# Reshaping a nanobody against HspR

A glutamate on a helix near the C-terminal end of HspR, the actinomycete repressor of the DnaK operon, made hydrogen bonds with a stretch of this nanobody's CDR3 loop. Around it lay a small hydrophobic patch, with another glutamate one helical turn away.

The target: MTSHHLPVRVARADLTATAVAAGIHPDTLRKFVELGLVTAHVDTSGRLWFARTVPARVHTIVRLHSDLAVNYAGIALVLDLLARIEQLEQHRTIRLEGDTPWT

The starting nanobody: EVQLVESGGGLVQPGGSLRLSCAASGFAFIIYQMSWVRQAPGKGLEWVATISMGGGSTDYVDSVKGRFTISRDNAKKSLYLQMNSLRAEDTAVYYCAKVSHRTSELSSRGQGTLVTVSS

Structure prediction before any mutation:
Amino acid sequence: MTSHHLPVRVARADLTATAVAAGIHPDTLRKFVELGLVTAHVDTSGRLWFARTVPARVHTIVRLHSDLAVNYAGIALVLDLLARIEQLEQHRTIRLEGDTPWT
Amino acid sequence: EVQLVESGGGLVQPGGSLRLSCAASGFAFIIYQMSWVRQAPGKGLEWVATISMGGGSTDYVDSVKGRFTISRDNAKKSLYLQMNSLRAEDTAVYYCAKVSHRTSELSSRGQGTLVTVSS
Repeated sequence: MTSHHLPVRVARADLTATAVAAGIHPDTLRKFVELGLVTAHVDTSGRLWFARTVPARVHTIVRLHSDLAVNYAGIALVLDLLARIEQLEQHRTIRLEGDTPWT
Repeated sequence: EVQLVESGGGLVQPGGSLRLSCAASGFAFIIYQMSWVRQAPGKGLEWVATISMGGGSTDYVDSVKGRFTISRDNAKKSLYLQMNSLRAEDTAVYYCAKVSHRTSELSSRGQGTLVTVSS
């Protein structure tokens, strides 16, 4: 019950500010959202808002595409697998009564 | 369980330097973007810097560009923040944080280390 849950909230940035920080056109960033490569919060007017960590993620996407010639479908798969690993890690820490990992 | 333990804070004069460290355990550190955030007395959390999982890409809030350097050592599961040319406005509790793959938001953080910049 008393595990670490530290809601860390920092100010988000809009589409234009995020695209500038990431060194890409806003239309490209919008396409990355549509492709599921980048997550955005959508407000009630349909405007997109991004965590300040998104430019580093965009840099990674661009490098995979340009440097390793991975198409966007392949990048989407990699990112989905990373998200799946995150989910599985959250479940792996469950301690079961009477269970030991070496038996 | 995700554990992040920050260290290296202290009292330093303006213009001085400090190096913060963060020891990570309980998760696959090497596959996550990592960030530093800080909280000045009486203020909200401010994002400071982010580093990609391989260390090849870094981003900084404008107020620290050219003075702070984020780095990581994936073999040691450690995150670092080299802080140079420190100013009074850098006084804060500094936290390292894991970036969620699902949301790009910060999903976990440690207890923090205090940096005080004072003459």

Every structure here was modeled, and every verdict on binding is a prediction from those models, not a measurement. Each step mutated the reference, meaning the best design so far. Mutations always belong to the nanobody, and numbering runs sequentially along each chain.

## Step 1: T50I and S52G

In CDR2, T50 rested against target T53 and A56, while S52 grazed target T60. Mutating both was predicted to leave binding about the same, so the start remained the reference. I50 kept only the T53 contact. Elsewhere, new salt bridges may have offset lost hydrogen bonds.

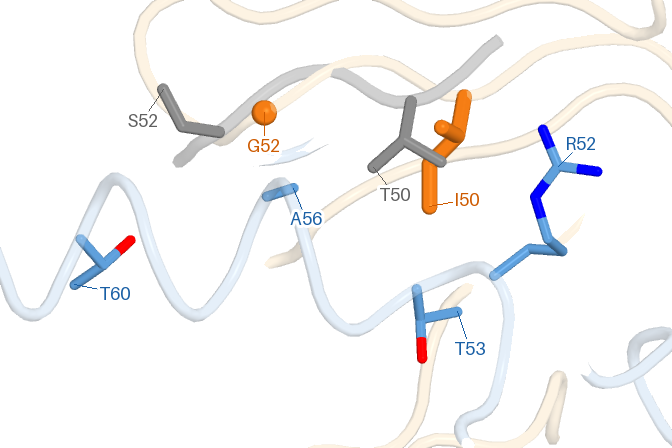
T50I and S52G near target R52, T53, A56 and T60, with old side chains gray, new ones orange and target residues blue. In every panel, a dashed line is a polar contact in that particular model; the description keeps to bonds found in a majority of the models.

## Step 2: Y32K and R102H

Y32 in CDR1 lay against target E86 and hydrogen-bonded to E89; R102 in CDR3 used its backbone to bond with target T39 and E86. The pair was predicted to impair binding, and no reliable pose emerged. Lysine complements glutamate in charge, but may have been a poor substitute for the ring's packing.

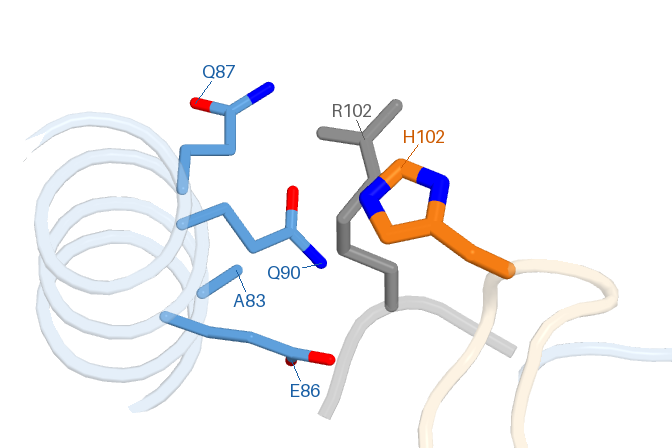
R102H laid onto the reference pose, near target A83, E86 and Q87.

## Step 3: D59W and L106I

D59 in CDR2 hydrogen-bonded to the backbone of target A56, and L106 in CDR3 touched target V8. These mutations were predicted to impair binding severely. The model could not place the nanobody with confidence, so crowding by the large tryptophan is only a guess.

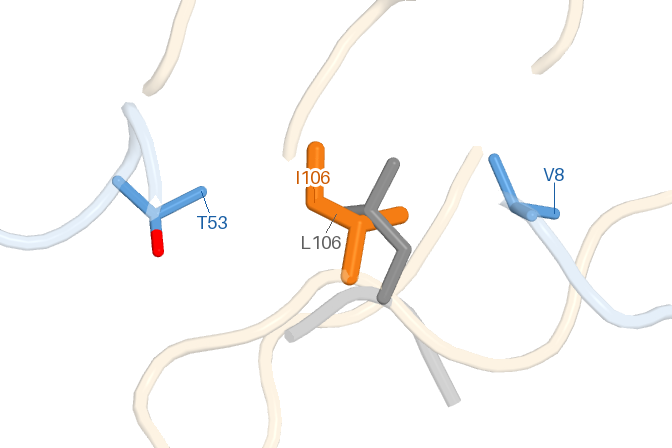
L106I laid onto the reference pose, beside target V8 and T53.

## Step 4: I31V and R102I

I31 in CDR1 covered target L82 and I85, while R102 leaned on target A83 alongside its backbone bonds. Predicted binding was badly impaired, leaving the pose uncertain. Valine may have covered less of the patch, or the branched isoleucine may have strained CDR3.

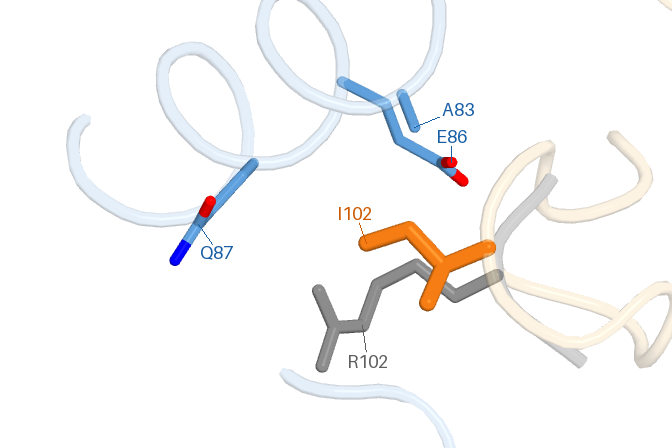
R102I beside target A83, E86 and Q87.

## Step 5: S57R and L106F

S57 in CDR2 sat against target H59, and L106 against target V8. Together the mutations were predicted to improve binding, and both entered the reference.

The new arginine hydrogen-bonded to the backbone of target A21 and lay along A56 and H59. F106 spread across target V8, V10 and T53 and made a backbone-to-backbone bond with V8. The broader ring plausibly filled this surface better, though this step alone could not divide the credit.

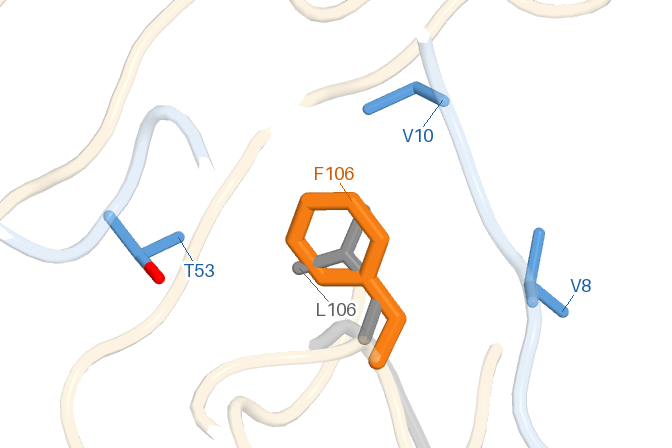
L106F among target V8, V10 and T53.

## Step 6: F27S and S108G

F27 in CDR1 only brushed target E89 and R92, as S108 in CDR3 did target H4 and H5. The variant was predicted to impair binding sharply and had no dependable pose. Such faint contacts don't explain the loss; perhaps the old residues supported their loops' shapes.

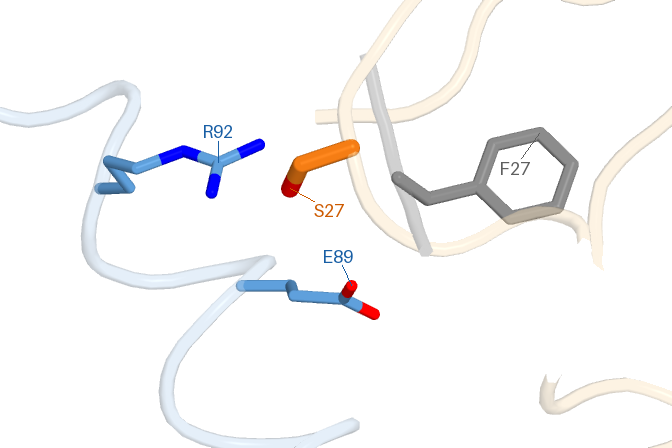
F27S laid onto the reference pose, near target E89 and R92.

## Step 7: S52T and H101F

S52 skimmed target A56 and H59. H101 in CDR3 nestled against target L82 and A83, with its backbone bonded to target R57 and E86. A large impairment of binding was predicted, without a trustworthy pose. Phenylalanine may have been too bulky here, though the threonine could also be responsible.

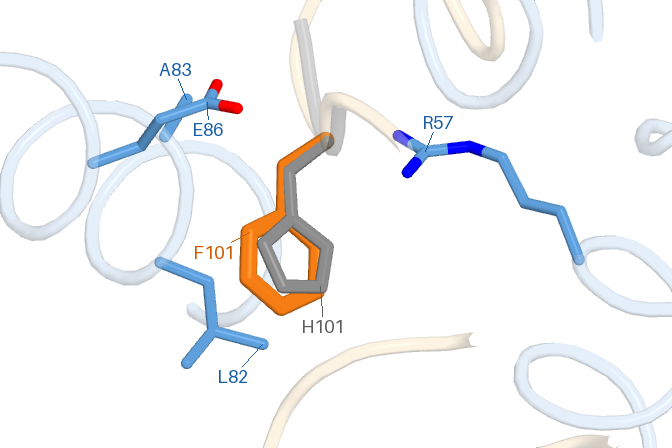
H101F among target R57, L82, A83 and E86.

## Step 8: T50Q and S104I

Both old residues met target T53: T50 by packing, and S104 in CDR3 through a backbone hydrogen bond. Replacing them was predicted to impair binding greatly. No clear pose formed, possibly because the larger side chains lacked room around T53.

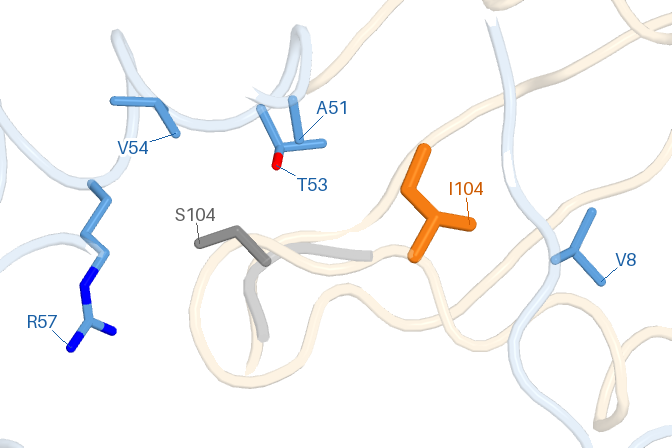
S104I laid onto the reference pose, near target A51, T53 and V54.

## Step 9: T50W and D59V

T50 still touched target T53, while D59 now only skirted target P55 and A56. Modeled binding was heavily impaired and the placement unreliable. A tryptophan in a threonine's space could have held the surfaces apart.

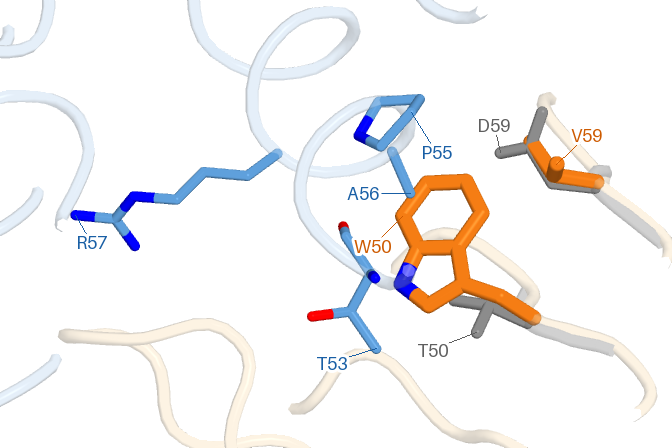
T50W and D59V laid onto the reference pose, near target T53, P55 and A56.

## Step 10: R102I and F106A

R102 made a backbone bond to target T39, and F106 spanned target V8, V10 and T53. This combination was predicted to impair binding strongly. I102 settled against target A83, E86 and Q87 but lost the T39 bond, while A106 scarcely reached V8. The new packing apparently could not repay those losses.

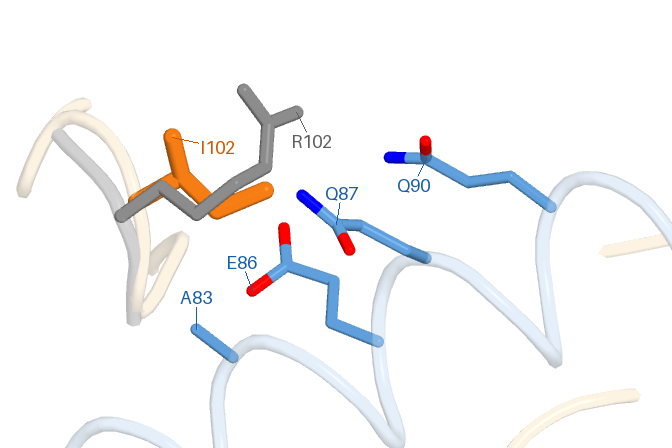
R102I near target A83, E86, Q87 and Q90.

## Step 11: F106L

This mutation restored the starting leucine where F106 covered target V8, V10 and T53. On its own, it was predicted to impair binding severely, and the pose became uncertain. Since the nanobody's R57 was still present, the gain in step 5 appears to have depended on the aromatic ring.

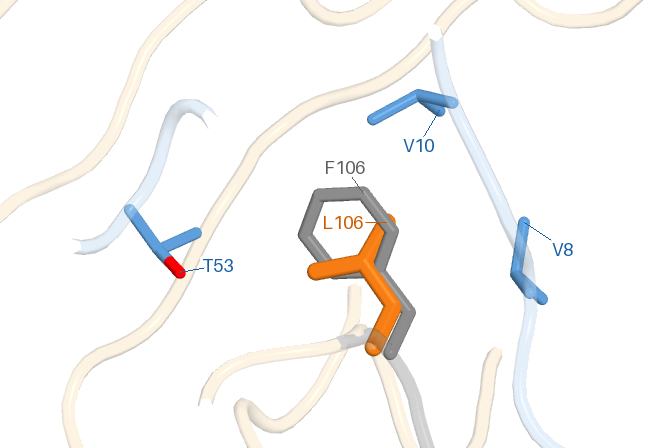
F106L beside target V8, V10 and T53.

## Step 12: G26P and F106R

The backbone of G26 in CDR1 bonded to target R92, and F106 lay on the target's V8 and V10. The prediction was for greatly impaired binding, with no convincing pose. Arginine would bring charge onto a largely nonpolar surface, and proline may have distorted CDR1.

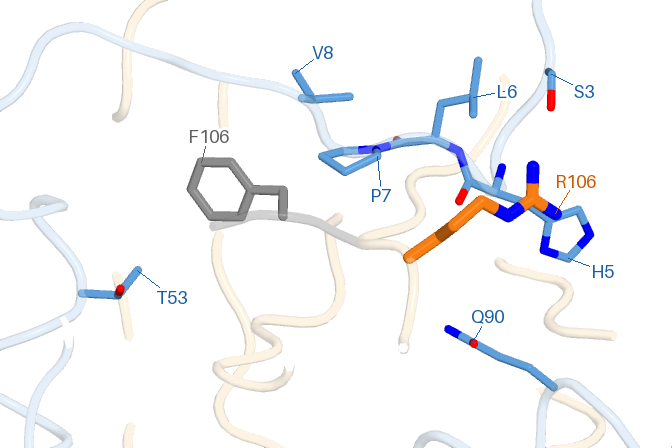
F106R laid onto the reference pose, near target L6, P7, V8 and T53.

## Step 13: R57K and R102L

The nanobody's R57 reached target A21, A56 and H59, while R102 held its backbone bond to target T39. Swapping both arginines was predicted to impair binding by a wide margin. Without a reliable pose, the contacts offered no explanation.

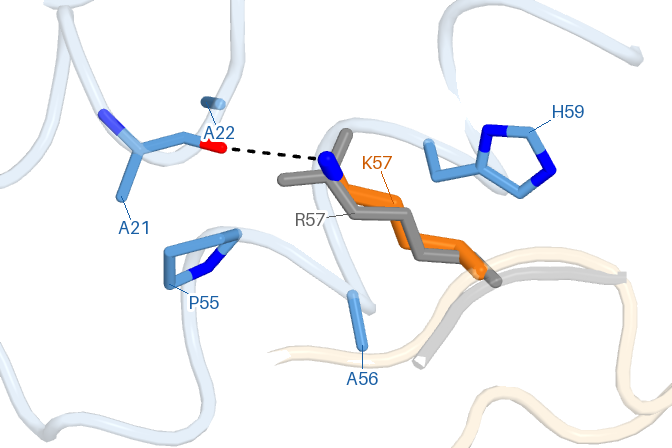
The nanobody's R57K near target A21, A56 and H59.

## Step 14: R57S and H101V

The nanobody's R57, bonded to the backbone of target A21, returned to serine, and H101, against target L82 and A83, became valine. The pair was predicted to improve binding greatly and became the reference.

S57 touched only target H59. V101 preserved the backbone bonds to target R57 and E86 and packed against E86 as well as L82 and A83. A compact hydrophobic side chain probably suited this patch, although neither mutation was tested alone.

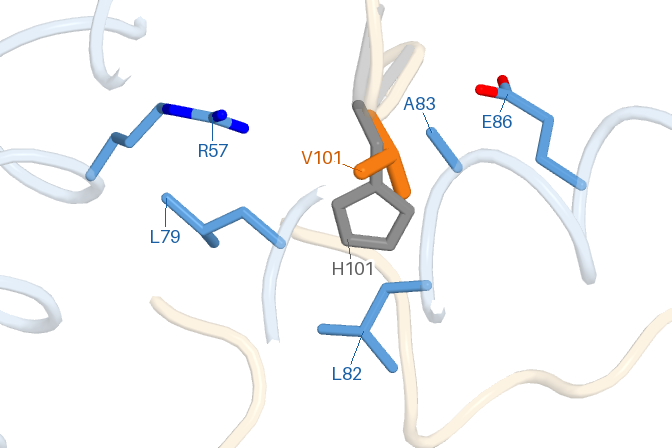
H101V among target R57, L79, L82, A83 and E86.

## Step 15: F27Y

F27 made only glancing contact with target E89. Adding a hydroxyl left predicted binding essentially unchanged, and the reference stood. Y27 was just as peripheral, which suggests that either ring could serve.

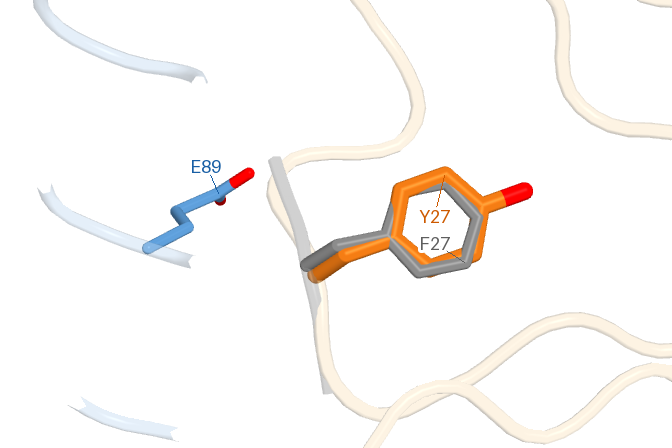
F27Y beside target E89.

## Step 16: T50L and S52E

T50 pressed on target T53, and S52 lay at the edge of target A56 and T60. These mutations were predicted to impair binding. L50 added contact with target R52, and E52 hydrogen-bonded to target H59 and T60. However, the nanobody's Q33 lost its hold on target R57 and its M53 left target L82, which may have outweighed the gains.

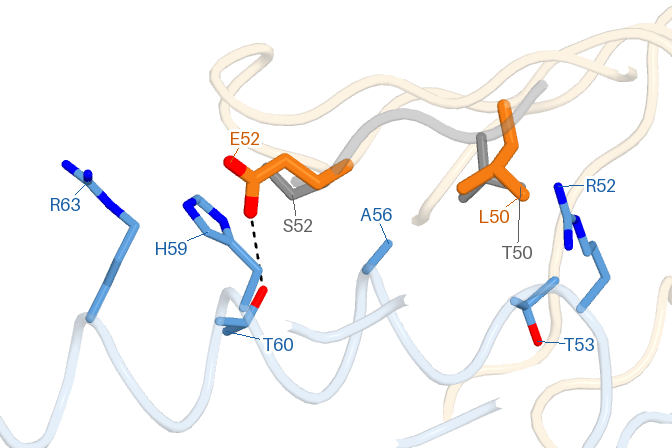
T50L and S52E near target R52, T53, H59 and T60.

## Step 17: S100K and S107K

In CDR3, S100 hydrogen-bonded to target E86, and S107 lightly touched the same glutamate. The lysines were predicted to impair binding drastically, and no firm pose was found. Despite their favorable charge, they may have been too long for the space the serines occupied.

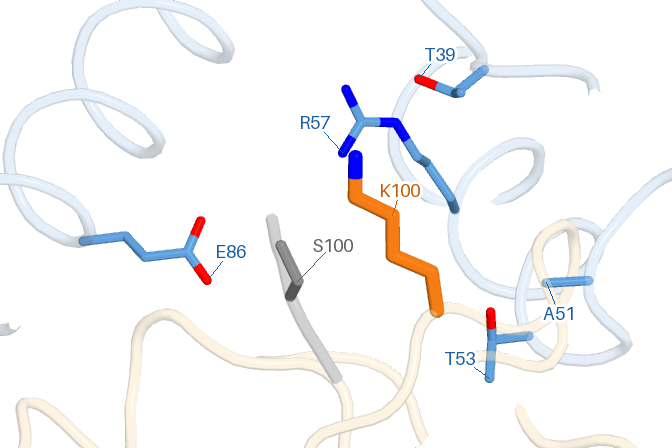
S100K laid onto the reference pose, near target T39, R57 and E86.

## Step 18: A28T

A28 in CDR1 bonded to target E89 through its backbone alone. Threonine was predicted to improve binding and was carried forward. T28 kept that bond and added one from its hydroxyl to E89, a likely source of the gain. Farther away, the backbone of nanobody G56 bonded to target R63, and F106 met target L6.

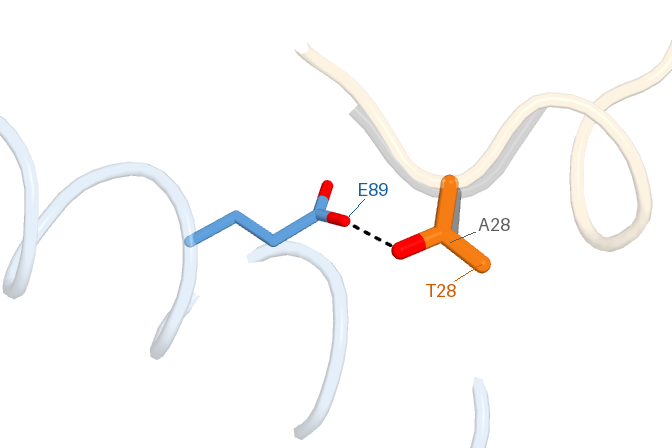
A28T beside target E89.

## Step 19: Q33N and V101Y

Q33 in CDR1 hydrogen-bonded to the backbones of target T53 and R57, while V101 sat on target L82, A83 and E86. Impaired binding was predicted, and the pose shifted. N33 retained only contact with target A56; Y101 stayed on L82 and A83 but lost its backbone bond to target R57. Asparagine may have been too short, tyrosine too large, or both.

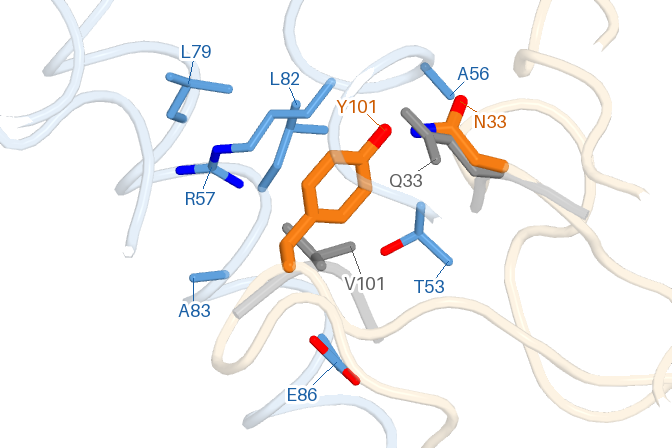
V101Y and Q33N near target T53, A56, R57, L82 and E86.

## The resulting nanobody: A28T, H101V and L106F

The best design overall came from step 18. It differed from the start by A28T, H101V and L106F, which together were predicted to improve binding greatly, with a confidently modeled interface.

Its sequence: EVQLVESGGGLVQPGGSLRLSCAASGFTFIIYQMSWVRQAPGKGLEWVATISMGGGSTDYVDSVKGRFTISRDNAKKSLYLQMNSLRAEDTAVYYCAKVSVRTSEFSSRGQGTLVTVSS

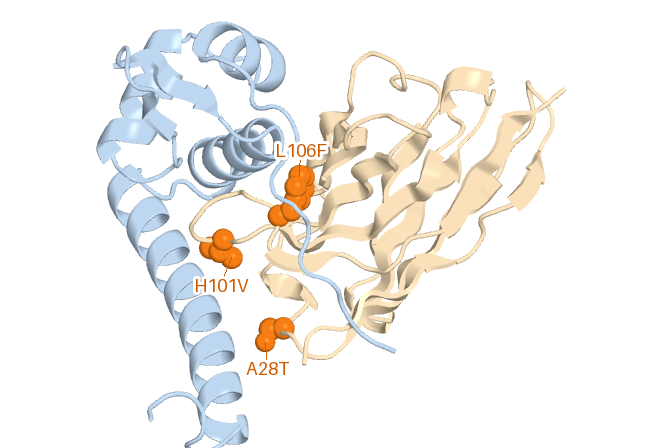
The final complex, with HspR pale blue, the nanobody pale orange and side chains that differ from the start as orange spheres.

## What HspR wants from a binder

The predictions favored hydrophobic side chains sized to their surfaces. Phenylalanine at nanobody position 106 covered target L6, V10 and T53 in the final model, and it far outperformed leucine in a direct comparison. On target L82 and A83, the best designs carried a compact valine at 101, with I31 and M53 also touching L82.

Around the target's glutamates, the models favored neutral hydrogen-bond donors: S100 and the backbone at 101 and 102 for E86, and T28 and Y32 for E89. Glutamine at 33 had the reach to bond with the target backbone at T53 and R57.

The predictions argued against lysines near those glutamates, large rings at 101 and loss of the ring at 27 or 106. No variant that enlarged T50 or replaced R102 came out ahead. Most of these warnings rest on paired mutations, so they are less certain than the predicted preferences for F106 and T28.